Scientist: The site on this phosphatase from Gammaproteobacteria offers a strand with backbone groups to pair, an acidic helix on one side and a partly hydrophobic surface on the other. How does a 69-residue minibinder satisfy all three?

The target is: MLKVLKNYYQISKMIHTSAQPTVDQFSIIKNSNIETIINLAKTDSPNAIENEAEIASENSMDYIHIPVDFEKPTATELDSFFNIMEQFSNKNVLIHCAYNWRVSCFIYLYRVVKMNISKDIAEKDMLNVWQPNETWQIFINNNIKKRDEK

The starting binder is: MSEDAEAELREAVEAALRSGRRRRVIIIEFDEDGPVPYEVDFATYGSGRSVDEILAEVKADARRRRRRR

Co-folded model of the target and the binder:
Amino acid sequence: MLKVLKNYYQISKMIHTSAQPTVDQFSIIKNSNIETIINLAKTDSPNAIENEAEIASENSMDYIHIPVDFEKPTATELDSFFNIMEQFSNKNVLIHCAYNWRVSCFIYLYRVVKMNISKDIAEKDMLNVWQPNETWQIFINNNIKKRDEK
Amino acid sequence: MSEDAEAELREAVEAALRSGRRRRVIIIEFDEDGPVPYEVDFATYGSGRSVDEILAEVKADARRRRRRR
């Protein structure tokens, strides 16, 4: 049933990604055994739900909001995401933003940098969601280079 | 704390207090000094705490983390 979510893509058994769910879809998310919502959209993103934290709480899910600027993503936002993913690594998570574009790039970086998944495998999953634009390709390259320089 | 982050946190806390099922809520703000995570873990709050008391403790915890950095 999670496939009804806009731009849904499952990364692994426990890691699910999508565009912004609608209010009515939160019961479907709960019934699919999702335990934790991680929202990377800003409050002014398309289709944003004003009271999403309230809705997640009503459905007995953890709620984490890491507002990521689509036009100017930062390593600080990425590091916060890495920290949250590690904290919730034993939970069934749904990670979303407006269109799954920010999420697909952040999860690519998490898989390569933190999970040691090959770039080829992680890239194929990201490209099933979208082709990153120039800003996001530069962001990705910069954050991969930092790991390689160690 | 921005007005948007405070409203978001308050709504989540109010909902959690009304519901019998609560988990964790984490709202992260970013400023020039880095991330400011506002965290509520309802397993640590008893049923006698008000919304304002919970928010005050969350804000105090965030400030304490900043000073230790």

Colleague: The binder's first strand pairs with the target's Tyr63 and His65, while its first helix lies against the target's Ala53 and Glu54. All the structures and binding effects we discuss are computed, not measured.

Scientist: Take each design against the incumbent, the best so far. What about binder mutations valine 25 to alanine and isoleucine 27 to valine?

Colleague: They are predicted to be neutral, so the start remains the incumbent. Both trim the first strand. Position 25 only grazes the target either way, while position 27 gives up its contact with the target's Tyr63 and brushes His65, apparently at little cost.

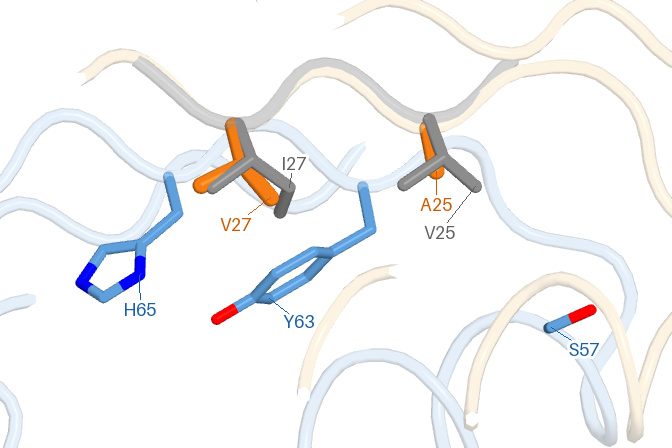
Valine 25 to alanine and isoleucine 27 to valine near target Ser57, Tyr63 and His65, with old side chains gray, new ones orange and target residues blue. The close-ups each come from a single predicted structure, whose polar contacts are dashed; the text follows the consensus of the predictions, so the two can differ.

Scientist: Glutamate 8 to serine, with arginine 24 to tyrosine?

Colleague: That is predicted to diminish binding sharply, and no reliable complex emerges. In the incumbent, helix residue Glu8 hydrogen-bonds to the target's Tyr63 and His65. Strand residue Arg24 hydrogen-bonds to the target's Gln87 and rests on Phe88. Either replacement could be responsible.

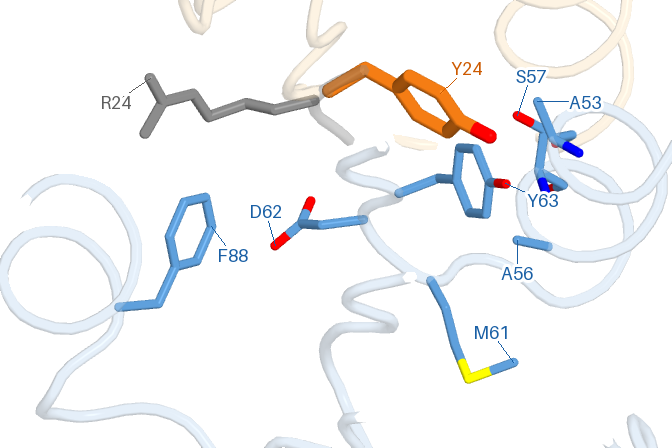
Arginine 24 to tyrosine, overlaid on the incumbent's pose near target Asp62, Tyr63 and Phe88.

Scientist: Glutamate 8 to glutamine, with arginine 23 to isoleucine?

Colleague: No real change in binding is predicted, and neither is kept. Gln8 retains the hydrogen bond to the target's His65 but not to Tyr63. In the loop before the strand, Ile23 settles against the target's Ser57, Ser60 and Met61, closer contact than arginine makes. Gain and loss may cancel.

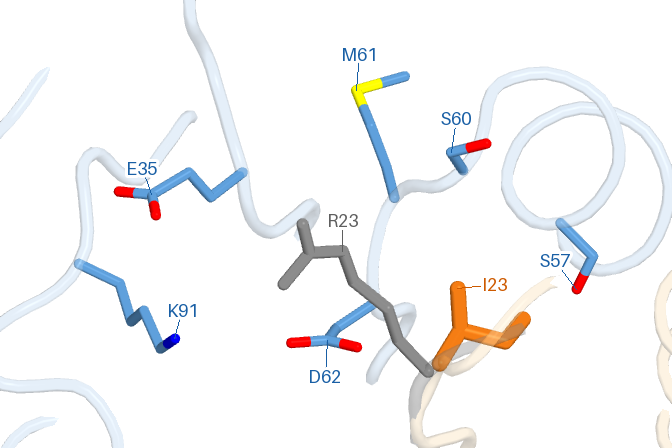
Arginine 23 to isoleucine beside target Ser57, Ser60 and Met61.

Scientist: Aspartate 4 to glutamate and alanine 7 to arginine, both in the first helix?

Colleague: The pair is predicted to boost binding and becomes the incumbent. Glu4, a methylene longer, hydrogen-bonds to the target's Thr43, which aspartate only skims. Arg7 brings positive charge loosely near the target's Glu50. Either may help, even as the binder's Glu8 loses its bond to the target's Tyr63.

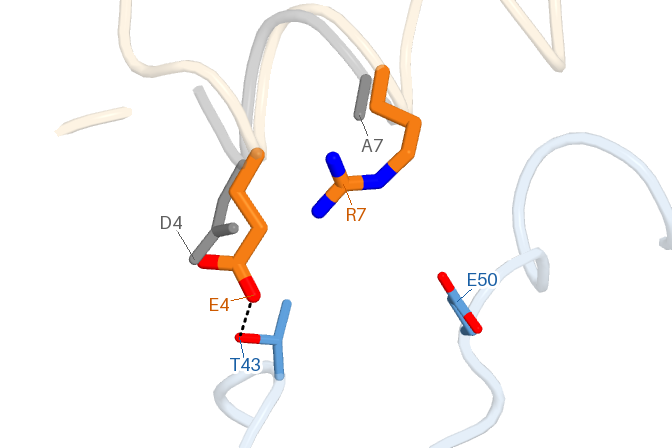
Aspartate 4 to glutamate and alanine 7 to arginine, with target Thr43 and Glu50.

Scientist: Arginine 23 to serine, with proline 35 to histidine?

Colleague: Those are predicted to be deleterious, so both are dropped. Arg23 now lies against the target's Ser60 and Met61, and serine hardly reaches that surface. On the second strand, His35 loses proline's contact with the target's Thr76. Both losses plausibly reduce buried surface.

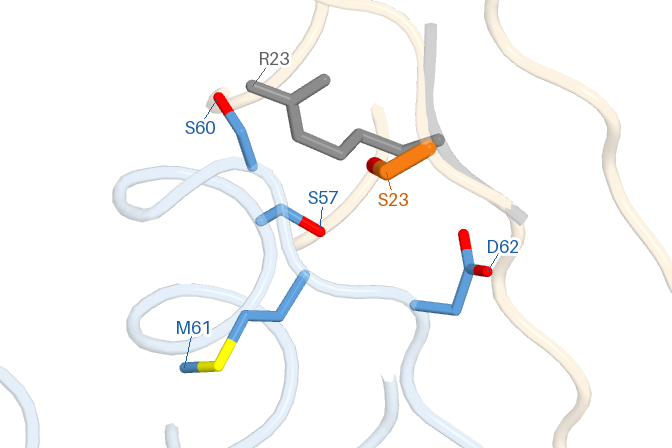
Arginine 23 to serine near target Ser57, Ser60, Met61 and Asp62.

Scientist: Glutamate 4 to tyrosine, with isoleucine 28 to arginine?

Colleague: This design is predicted to be strongly deleterious, with no dependable placement on the target. Glu4 supplies the bond to the target's Thr43, while Ile28 pairs its backbone with the target's His65 and leans on Ile66. A charge beside that hydrophobic residue may be costly, though the tyrosine could also be at fault.

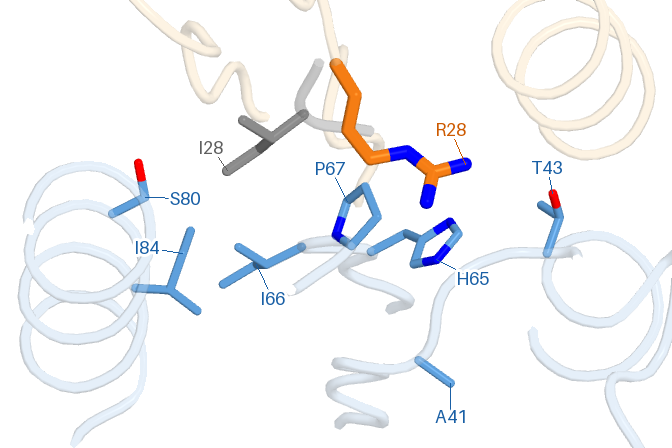
Isoleucine 28 to arginine, overlaid on the incumbent's pose near target His65, Ile66 and Pro67.

Scientist: Glutamate 8 to aspartate, with alanine 15 to tyrosine?

Colleague: Together they are predicted to diminish binding, and the incumbent stays. The shorter Asp8 loses the bond to the target's His65. Tyr15, in the helix, trades contact with the target's Glu54 for Ser57 and Glu58, and the binder's Arg18 loses a salt bridge to that glutamate. The ring may be crowding the helices.

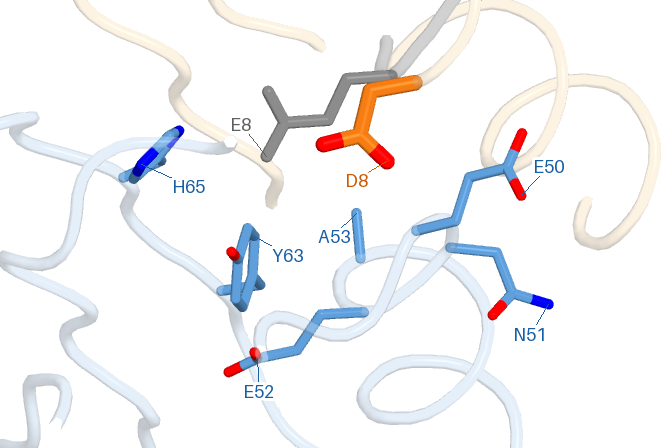
Glutamate 8 to aspartate near target Glu50, Ala53, Tyr63 and His65.

Scientist: Glutamate 8 to glutamine, with phenylalanine 30 to tyrosine?

Colleague: The predicted effect is neutral, so neither carries forward. Gln8 here only brushes the target's His65. On the first strand, Tyr30 keeps phenylalanine's contacts with the target's Pro67, Thr76 and Glu77 and hydrogen-bonds to Ser80, but leaves Ile66. The polar gain perhaps just offsets the losses.

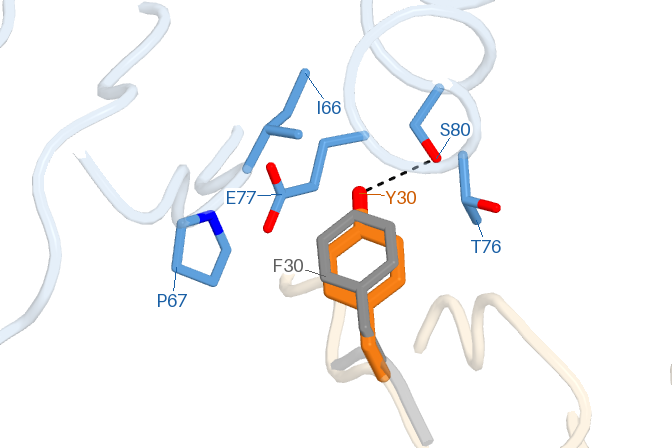
Phenylalanine 30 to tyrosine among target Ile66, Pro67, Thr76, Glu77 and Ser80.

Scientist: Arginine 24 to valine, with isoleucine 26 to tyrosine?

Colleague: They are predicted to diminish binding greatly and are discarded. The strand pairing survives, but Val24 cannot hydrogen-bond to the target's Gln87, and both positions lose contact with its Phe88. That suggests backbone pairing needs support from the side chains.

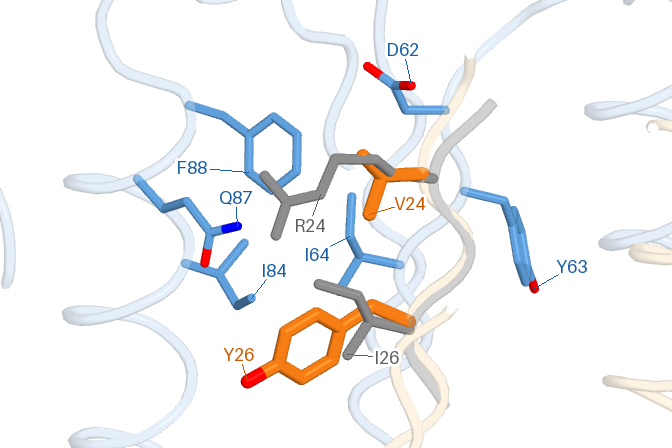
Arginine 24 to valine and isoleucine 26 to tyrosine near target Ile64, Gln87 and Phe88.

Scientist: Arginine 23 to valine, alone?

Colleague: It is predicted to be beneficial, giving a new incumbent. Valine keeps the contacts with the target's Ser60 and Met61 and adds Ser57. A compact nonpolar group probably fits this spot with less loss of flexibility than arginine. Isoleucine makes similar contacts, but its effect is not separated from its partner mutation.

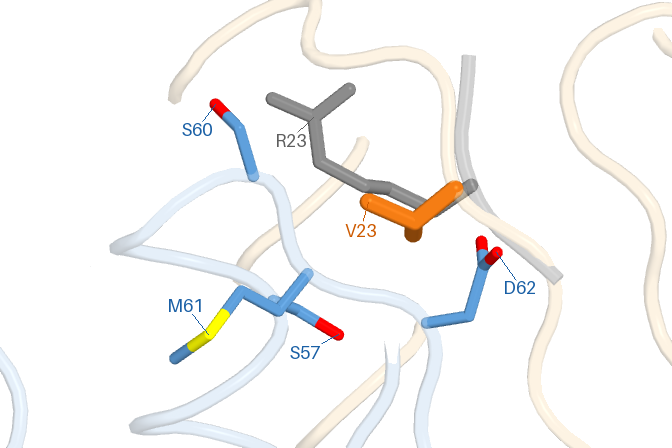
Arginine 23 to valine beside target Ser57, Ser60 and Met61.

Scientist: Glutamate 8 to glutamine, with glutamate 11 to arginine?

Colleague: This combination is predicted to boost binding, and both are kept. Helix residue Glu11 sits against the target's Glu54, like charge beside like. Arg11 makes a salt bridge there and also contacts the target's Asn51. Gln8 gives up the bond to the target's His65, so the charge reversal is the likelier cause, although no design isolates it.

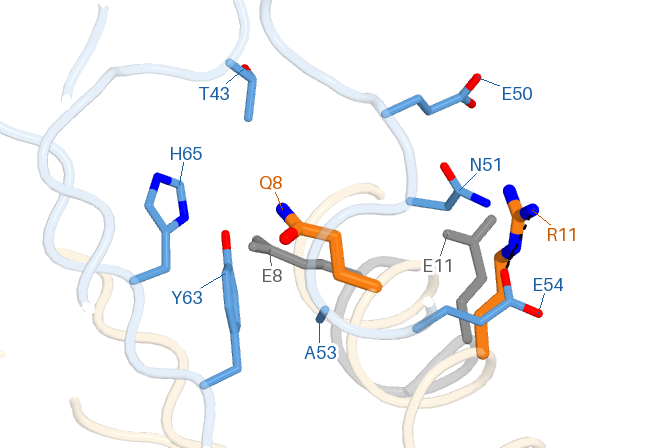
Glutamate 11 to arginine and glutamate 8 to glutamine near target Asn51, Glu54 and His65.

Scientist: Alanine 15 to lysine, with valine 25 to alanine?

Colleague: That is predicted to be severely deleterious, leaving the incumbent in place. Ala15 lies close to the target's acidic helix, yet Lys15 finds no lasting partner. The binder shifts: Ala25 meets the target's Tyr63, while Glu4 leaves the target's Thr43. Since Ala25 also appears in a neutral design, suspicion falls on the lysine.

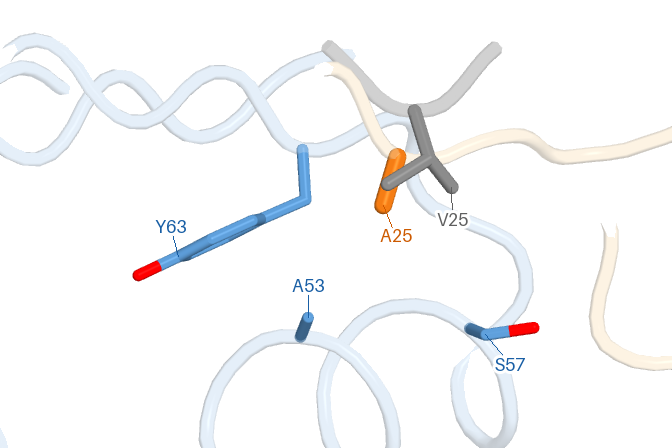
Valine 25 to alanine near target Ala53, Ser57 and Tyr63.

Scientist: Arginine 24 to tyrosine, with isoleucine 28 to phenylalanine?

Colleague: They are predicted to diminish binding drastically, and no convincing complex forms. Aromatic rings replace the strand side chains that meet the target's Gln87, Phe88 and Ile66, and may not fit. Every design replacing Arg24 fares far worse, though always with a second mutation.

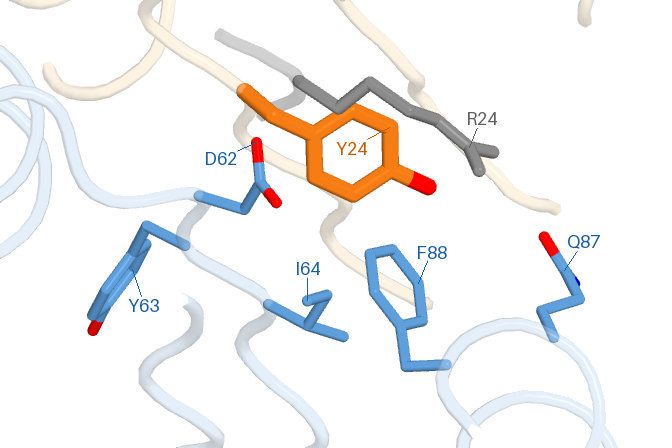
Arginine 24 to tyrosine, overlaid on the incumbent's pose near target Asp62, Gln87 and Phe88.

Scientist: Valine 23 back to arginine, with aspartate 33 to arginine?

Colleague: The pair is predicted to be deleterious and is not kept. Arg23 hydrogen-bonds to the backbone of the target's Ser60, but the binder's Arg11 loses its salt bridge to the target's Glu54. Loop position 33 has no lasting target contact either way. The result fits the earlier preference for valine.

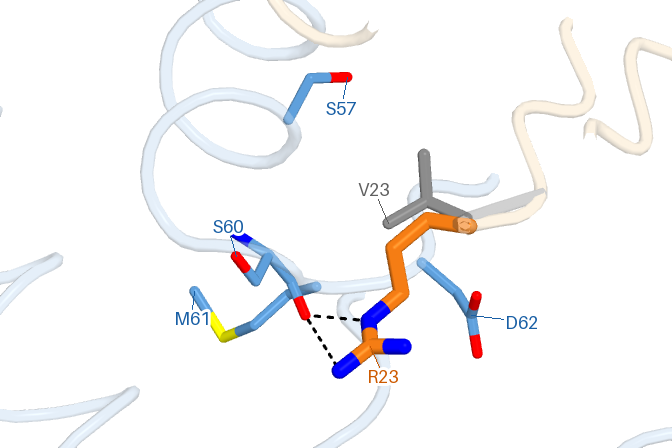
Valine 23 to arginine beside target Ser60, Met61 and Asp62.

Scientist: Alanine 12 to glutamate, with alanine 15 to proline?

Colleague: These are predicted to be highly deleterious, with no trustworthy binding arrangement. Ala12 nestles against the target's Ala53, so glutamate would push bulk and negative charge toward an acidic helix. Proline at 15 probably distorts the binder's own helix.

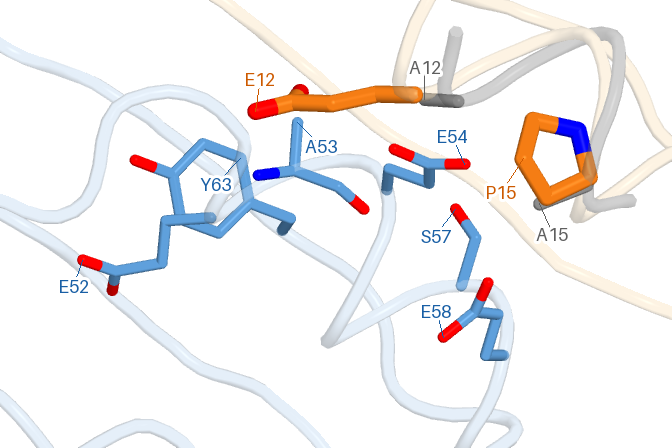
Alanine 12 to glutamate and alanine 15 to proline, overlaid on the incumbent's pose near target Ala53, Glu54 and Glu58.

Scientist: Glutamate 4 to serine, with alanine 16 to leucine?

Colleague: This too is predicted to diminish binding steeply, leaving the binder's position uncertain. Serine is probably too short for Glu4's bond to the target's Thr43. Helix residue Ala16 just grazes the target's Ser57, where leucine may lack room.

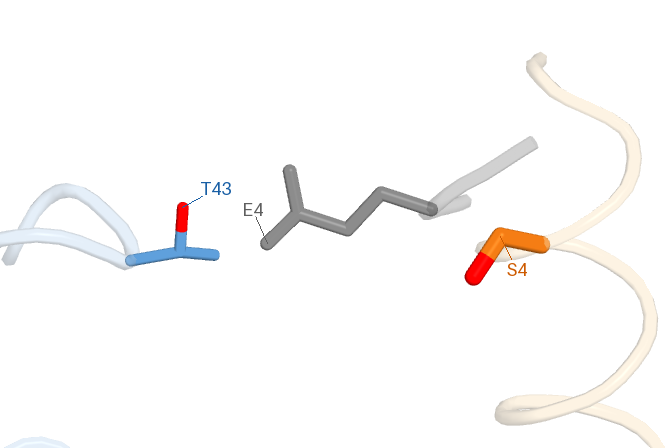
Glutamate 4 to serine, overlaid on the incumbent's pose near target Thr43.

Scientist: Threonine 44 to lysine, with arginine 68 to alanine?

Colleague: They are predicted to be beneficial, and this becomes the incumbent. Position 44 is in a loop and 68 ends the second helix. Neither engages the target before or after, so contacts do not explain the gain.

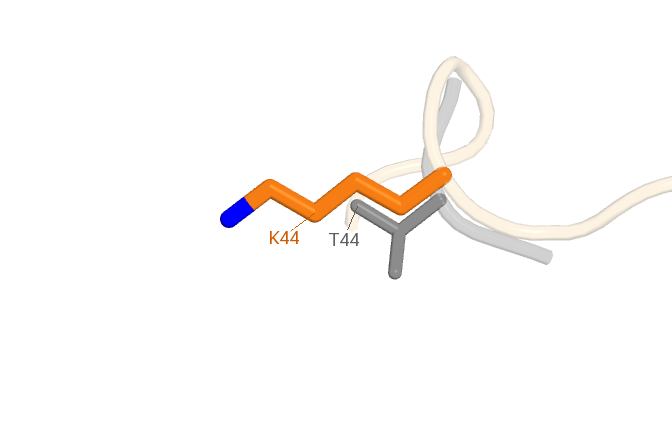
Threonine 44 to lysine, with no target residue close enough to draw.

Scientist: Alanine 43 to proline, with serine 47 to proline?

Colleague: The prolines are predicted to diminish binding and are dropped. Both loop positions stay clear of the target. The binder's Arg7 gains a salt bridge to the target's Glu50, but its Arg21 loses a bond to the target's Glu58 backbone, and its Val23 leaves the target's Met61. Any effect is presumably indirect, through the fold.

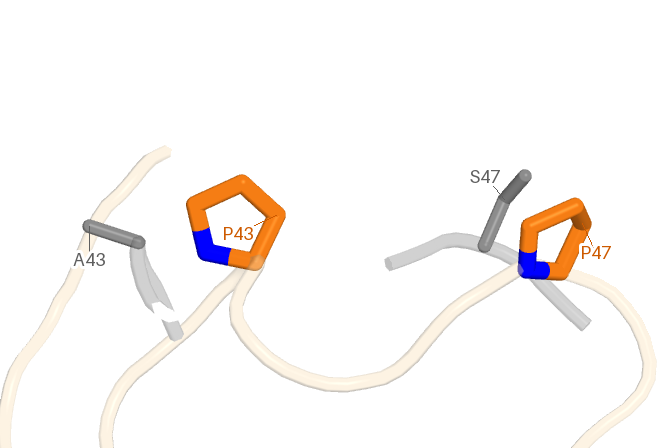
Alanine 43 to proline and serine 47 to proline, with no target residue close enough to draw.

Scientist: Which design is best overall?

Colleague: The one carrying Glu4, Arg7, Gln8, Arg11, Val23, Lys44 and Ala68. It is predicted to bind far better than the start, with a confidently modelled interface.

Its sequence is: MSEEAERQLRRAVEAALRSGRRVRVIIIEFDEDGPVPYEVDFAKYGSGRSVDEILAEVKADARRRRRAR

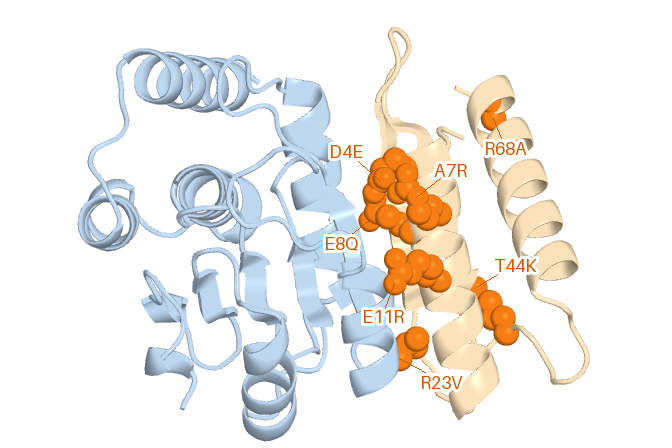
The final complex, with the target pale blue, the binder pale orange and side chains that differ from the start as orange spheres.

Scientist: So what does this target want from a binder?

Colleague: The predictions favor a strand paired with the target's Tyr63 and His65 and supported by side chains: Arg24 reaching the target's Gln87 and Phe88, aliphatic Ile26 and Ile28 facing its hydrophobic surface, and an aromatic ring at 30 by its Pro67 and Thr76. They favor valine at 23, against the target's Ser60 and Met61. Along the binder's helix, they favor glutamate at 4 for the target's Thr43, arginines at 11 and 18 for its Glu54 and Glu58, and alanines at 12, 15 and 16.

They disfavor enlarging those alanines, replacing Arg24, putting rings at 26 or 28 or a charge at 28, and adding prolines to the first helix or the loop at 43 and 47. Those cautions come from paired mutations, so blame on any one residue remains an inference.